# Designing a minibinder against a Gnk2-homologous domain-containing protein

The target is a Gnk2-homologous domain-containing protein from Lamiales.

Target sequence: MKMDLLRKPNLQNLVILSSILLLSLCNTATSKPNTAVKLVQCNSGTYTAGDPFTISLTYVLAELENATPSRQGYDFHNISPYPNAFAYGHAACNQTLTSADCAACLASAKTALLGACDGRIGARSVLYDCTIRYEQYPFDD

Starting minibinder sequence: VRNPEDYEYNWTAIYQDPETGKEYYMPYKVERKDGTKRIYVENTEEMSKKNKEEMLYLIEKYWN

In silico complex, binder last:
Amino acid sequence: MKMDLLRKPNLQNLVILSSILLLSLCNTATSKPNTAVKLVQCNSGTYTAGDPFTISLTYVLAELENATPSRQGYDFHNISPYPNAFAYGHAACNQTLTSADCAACLASAKTALLGACDGRIGARSVLYDCTIRYEQYPFDD
Amino acid sequence: VRNPEDYEYNWTAIYQDPETGKEYYMPYKVERKDGTKRIYVENTEEMSKKNKEEMLYLIEKYWN
């Protein structure tokens, strides 16, 4: 009976390979990190695209996303270097993640943050496995 | 950053129900005056008691 399944290897092998691929993709898509959003917080204050805060925020968010996964403890605070407007940031990942999973989580957290809080002077996105925050002032969290 | 001792900010919290995926929006205000921090929550959307309690818990937890 198993021989009949392999008798047409291109069709039956494609179906079996497709099922294995779909299961692998589903496992990869549903495994760590957990990027489901718990909370997003947006300050009601806004800035415009010409505001010098725009460049500072872009810098801080890029550094949070790119540097946090390579730091021991996955916990990184940053300040933009531009004196016209400072942006203050913090990112953290669940310490049980791999560096690659932390990076993937922070990319998702940044997307959620900017999608919900576009143009806001302060924001925080909280996912199950990571968080990103930025403000125009120093903060403790 | 203007006055770390005293401030007042208006915020919106966005909470996603993990079971349904529905998003809820809660305007709130954070005020710090004379060393006291207070959170004022405006009218909430109709939501279950469980979701309201979880959302308020998260707002307070993550406002620090």

All structures here are predicted, and the binding outcomes are computed from them rather than measured.

## The first strand and its neighbours

N10H/Q16R/Y28I versus the starting design, which is the initial reference: weaker predicted binding. On the binder's first strand, H10 keeps the backbone hydrogen bonds of N10 to target S44, while R16 gains packing against target V37 and a backbone bond to target K38. On the second strand, I28 loses the tyrosine's hydrogen bond to target Q41. That is a plausible cost, but binder Y62 also loses contacts with target K38 and L39, and the mutations cannot be judged separately.

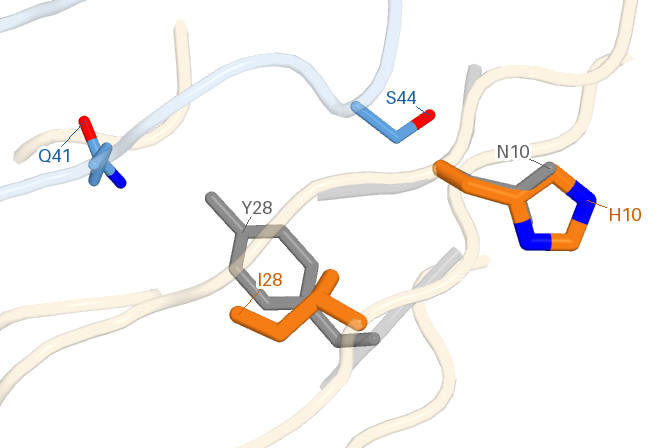
N10H and Y28I beside target Q41 and S44, with old side chains in gray, new ones in orange and target residues in blue. In every panel, a dashed line is a polar contact in that particular model; the text counts only contacts that most of the models share.

With W11R/Q16V/N64Q, the binder is predicted to rank far below the reference. W11, on the first strand, lies across target Q41, C42, N43, G122 and E135. Arginine forms a salt bridge with target E135 and a hydrogen bond to Y137, but gives up the packing on Q41 and G122 and sits near the like charge of target R133. These polar contacts may be a poor exchange for a broad ring. Binder V16 gains the same contacts as R16 did, and Q64, at the chain's end, only grazes the target.

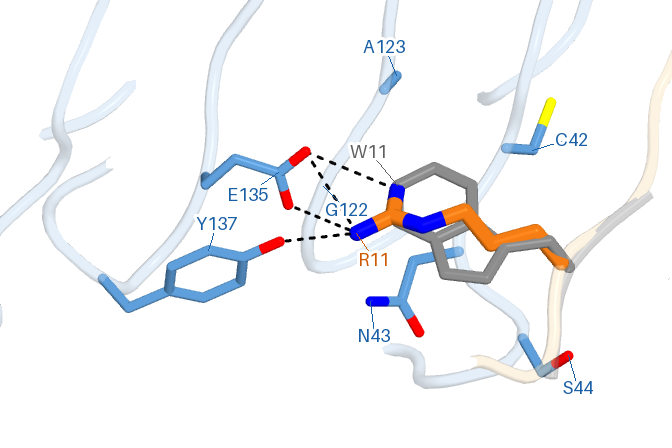
W11R among target C42, N43, S44, G122, E135 and Y137.

Variant Q16H, modelled against the target, shows a gain in affinity. Where glutamine only brushes target V37 and K38, histidine rests against both and makes a backbone-to-backbone hydrogen bond with K38, which probably secures this end of the strand. Binder K61 also stops sitting near the like charge of K38, although binder Y62 loses its bond to K38 and its packing on target L39. Q16H is carried forward as the new reference.

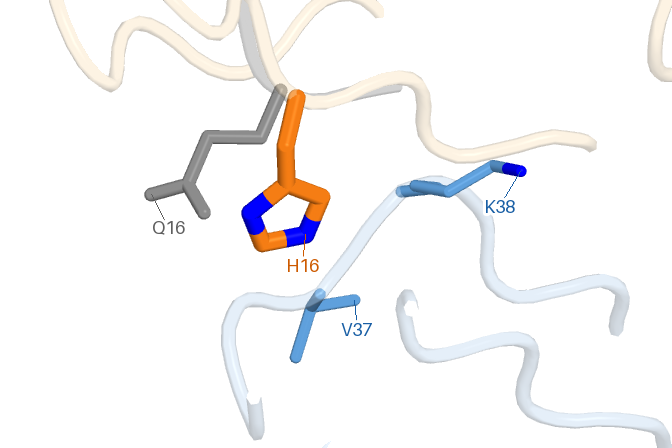
Q16H beside target V37 and K38.

If Y15R is made, binding is expected to be far poorer. Binder Y15 touches target K38 and L39 only lightly, and the candidate cannot be placed reliably on the target, so contacts do not explain the loss. The ring may support the binder's own fold, or a positive charge may be unwelcome near K38.

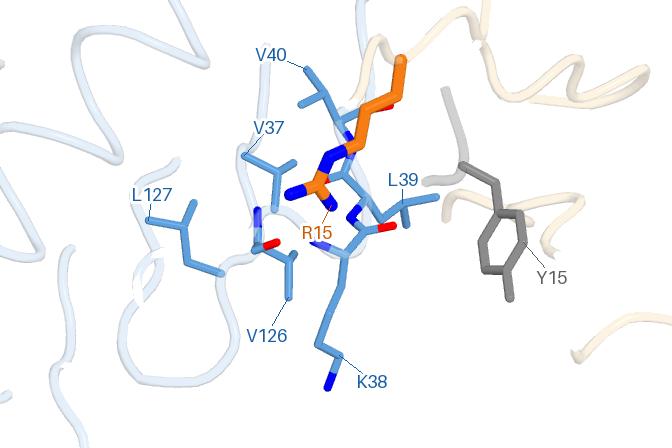
Y15R, laid onto the reference pose, near target V37, K38, L39 and V40.

The W11R/I14Y/N64D candidate, built from the reference, is predicted to be much the weaker binder. R11 again trades broad packing for polar contacts with target E135 and Y137, close to target R133. Binder Y14 adds contact with target C42, and D64 makes backbone hydrogen bonds to target R124 and R133, but binder H16 loses its bond to target K38. W11R is a suspect, as it appears in both large triple-mutant losses so far, though neither isolates it.

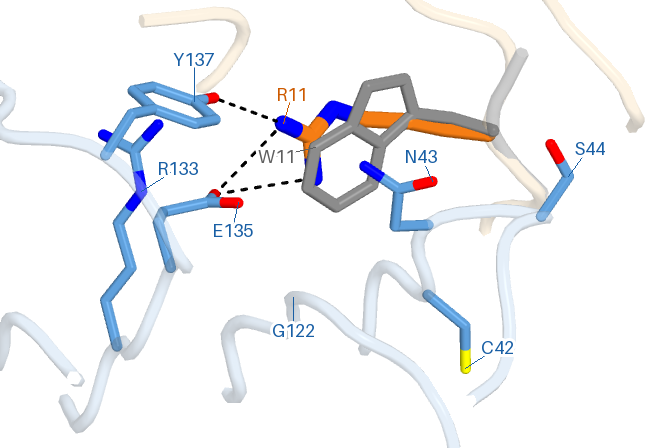
W11R with target C42, N43, R133, E135 and Y137.

I14Y alone weakens predicted binding. This first-strand position keeps its backbone bond and packing with target V40, and the tyrosine also reaches target C42. Extra contact evidently need not help: the compact, branched isoleucine may simply fit this nonpolar patch better than a long ring with a polar tip.

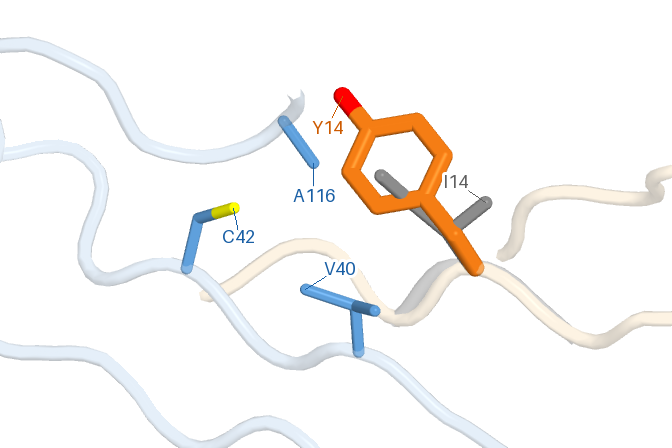
I14Y beside target V40, C42 and A116.

## The first strand and the C-terminal tail

Y9K/H16E/N64L versus the reference: weaker in the prediction. Binder Y9 and N64 have only faint contacts, and their replacements have no consistent ones. E16 loses the histidine's packing on target V37 and K38 and its backbone bond, despite carrying a charge opposite to K38. Undoing those contacts is the likeliest cause, and new ones from binder P4 to target Y137 and binder Y7 to target E135 do not compensate.

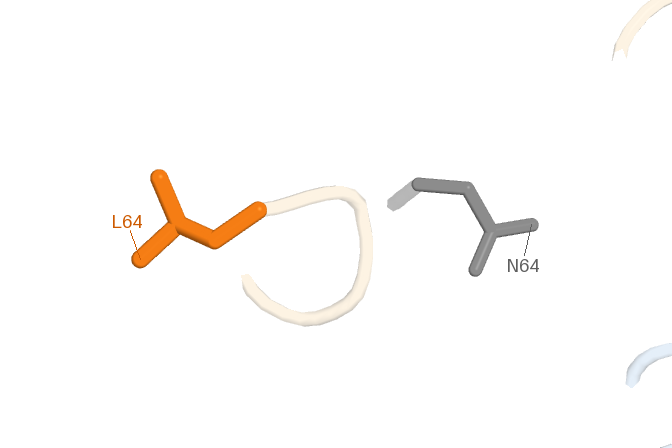
N64L, with the old binder laid onto the new pose and no target residue close enough to draw.

With W11F, the binder is expected to rank below the reference. Phenylalanine still lies against target C42, N43 and E135, but no longer covers Q41 and G122. As this is the only mutation, it suggests that the site rewards the full breadth of tryptophan's double ring.

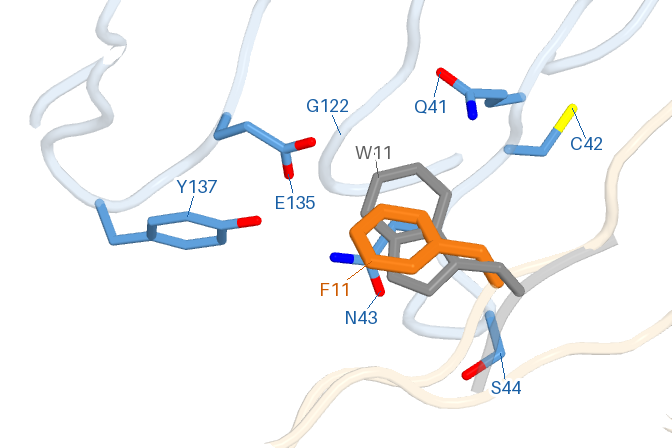
W11F among target Q41, C42, N43, G122 and E135.

Variant T12G shows a large loss in computed affinity. The backbone bond to target C42 survives, while binder I14 loses its packing on target V40. Threonine's branched side chain favors an extended strand, whereas glycine is very flexible, so the mutation probably loosens the middle of the strand that pairs with the target.

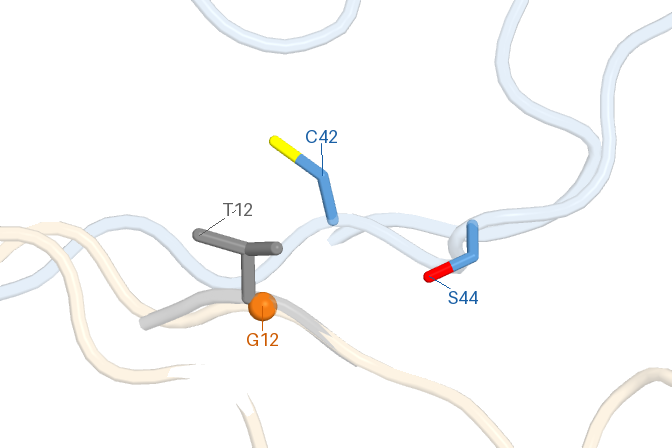
T12G beside target C42 and S44.

If N64Q is made, predicted binding is comparable, and the reference stays as it is. N64 only skims target R124 and R133, so little is given up when glutamine finds no regular partner. Binder Y15 gains packing on target L39 while I14 loses it on target V40, which hints that the same loss does not by itself explain T12G.

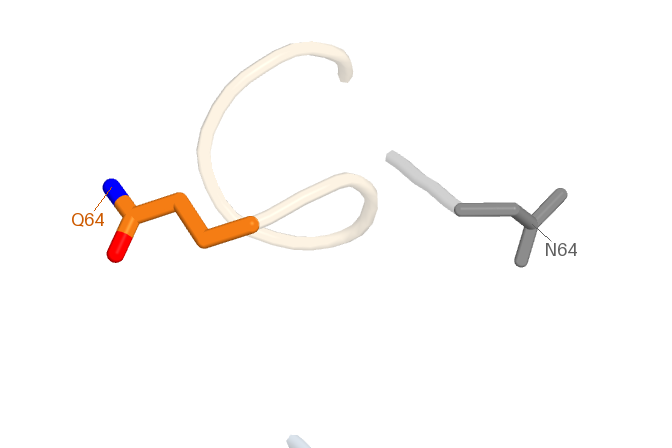
N64Q, with the old binder laid onto the new pose and no target residue within drawing range.

Built from the reference, W11L/A13M/H16M is modelled as by far the weaker binder. L11 retains only target N43 of the tryptophan's partners. M16 keeps the backbone bond to target K38 but loses the packing on V37 and K38, while M13 gains contact with target L39 and Q41. Reduced coverage at binder positions 11 and 16 plausibly outweighs that gain.

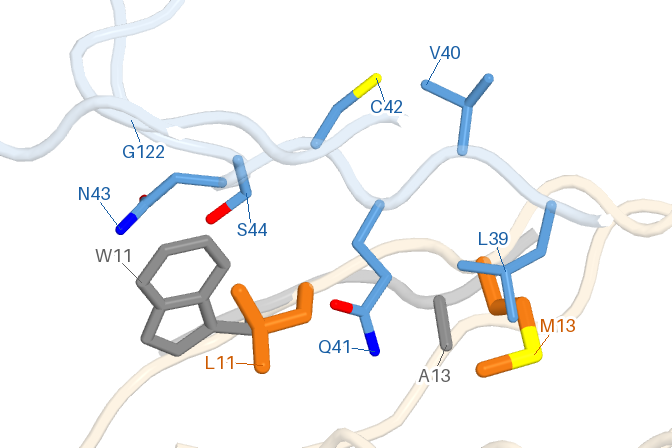
W11L and A13M along target L39, V40, Q41, C42 and N43.

I14V/L58F/N64D greatly weakens predicted binding. Valine, one carbon smaller than isoleucine, keeps the backbone bond to target V40 but no longer packs against it. On the binder's helix, F58 meets target K38 and L39 as leucine does, and D64 just grazes target D140. Binder H16 also loses its bond to K38, so the strand may be less well seated, though no single mutation can be blamed.

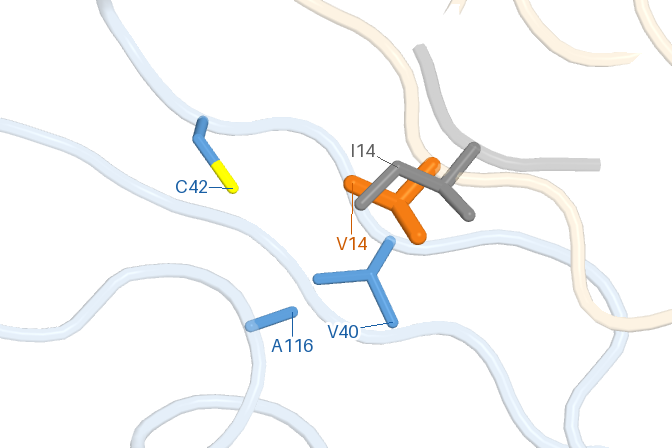
I14V beside target V40, C42 and A116.

## The strand ends and the helix

N3I/Y9R/Y15F versus the reference: stronger predicted binding. At the start of the first strand, Y9 hardly reaches target N43, whereas R9 lies against target Y137 and hydrogen bonds to it. Arginine's long chain and flat, hydrogen-donating tip suit a tyrosine partner. Binder position 3 remains without a settled contact, and F15 touches target K38 and L39 as lightly as Y15 does. Y9R is thus the most visible explanation, though it is not isolated. All three mutations pass into the new reference.

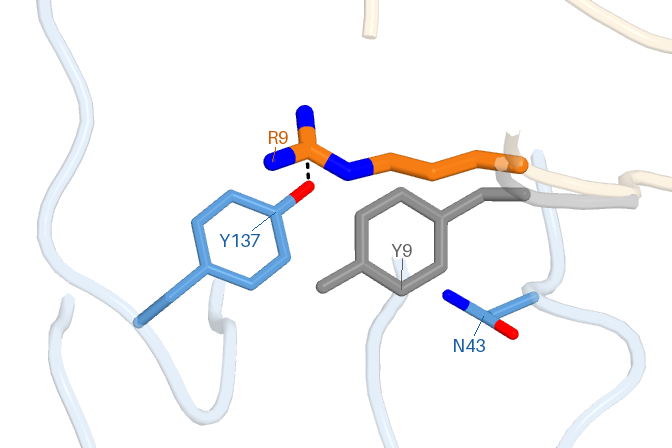
Y9R beside target N43 and Y137.

With N10T, the binder is predicted to rank alongside the reference, and the mutation is not kept. Threonine preserves the hydrogen bonds to target S44 and adds some packing there. Those bonds involve the backbone, which may be why another small polar side chain serves equally well.

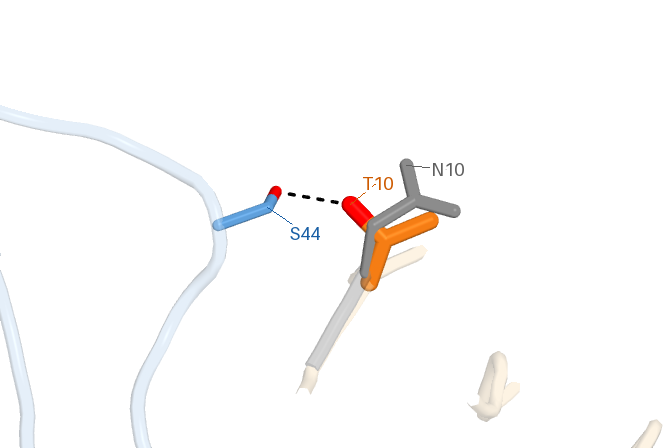
N10T beside target S44.

Variant L58W/I59S/N64V shows a large loss in modelled affinity. In the reference, helix residue L58 rests on target L39, I59 brushes target Q41, and N64 now hydrogen bonds to Q41. The candidate has no dependable placement, so its contacts are unknown. Tryptophan could crowd the interface, serine could undermine the helix's packing, and valine's side chain cannot hydrogen bond, but these remain guesses.

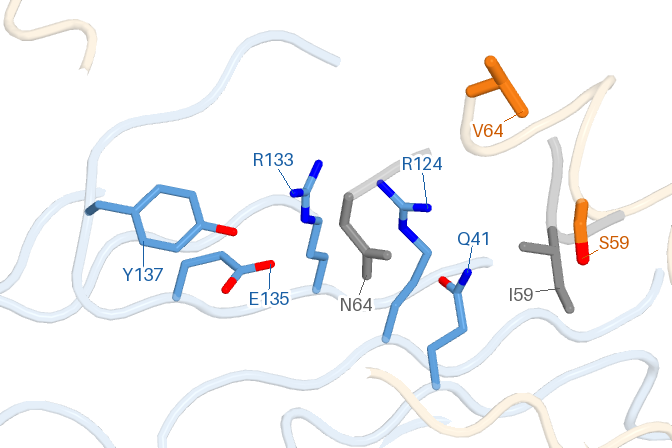
N64V and I59S, laid onto the reference pose, near target Q41, R124, R133, E135 and Y137.

If H16R/E60K/N64Q is made, binding is expected to be poorer. R16 still touches target V37 but lacks the backbone bond to K38, and Q64 loses the bond to target Q41. Helix position 60 has no lasting contact either way. Binder R9 and Y62 also lose hydrogen bonds to target Y137 and Q41, respectively, so the cost may be spread across the interface.

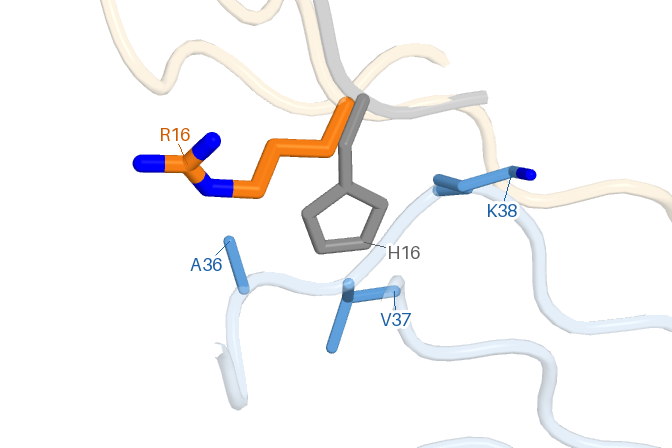
H16R beside target A36, V37 and K38.

## The whole interface

The best design carries N3I/Y9R/Y15F/Q16H. It is predicted to bind far better than the start, and its interface is modelled with confidence.

Final sequence: VRIPEDYERNWTAIFHDPETGKEYYMPYKVERKDGTKRIYVENTEEMSKKNKEEMLYLIEKYWN

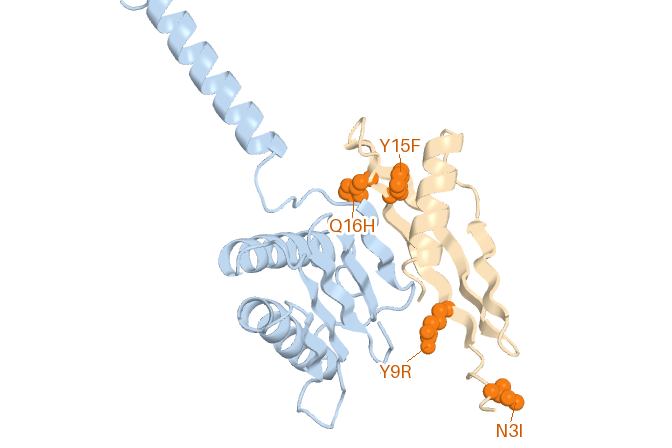
The final complex, with the target in pale blue, the binder in pale orange and the side chains of N3I, Y9R, Y15F and Q16H as orange spheres.

The predictions favor a binder strand that pairs with the target's backbone, joining binder positions 10, 12, 14 and 16 to target S44, C42, V40 and K38. Along it they favor a broad tryptophan at 11, a strand-forming threonine at 12, isoleucine at 14, and histidine at 16 against target V37. Position 10 accepts asparagine or threonine. Arginine at 9, reaching target Y137, and phenylalanine at 15 are supported only as part of a combined change.

Beyond that strand, binder Y28 and N64 hydrogen bond to target Q41, L58 covers target L39, and Y62 lies against target L39, R124 and V126. Keeping these polar and hydrophobic partners looks prudent, although their individual worth is unsettled, and N64Q is neutral before the Q41 bond appears.

The predictions disfavor a smaller side chain at binder position 11, glycine at 12, tyrosine at 14 and arginine at 15. Less directly, they also argue against trading the packing of W11 for a salt bridge or placing a larger ring at 58.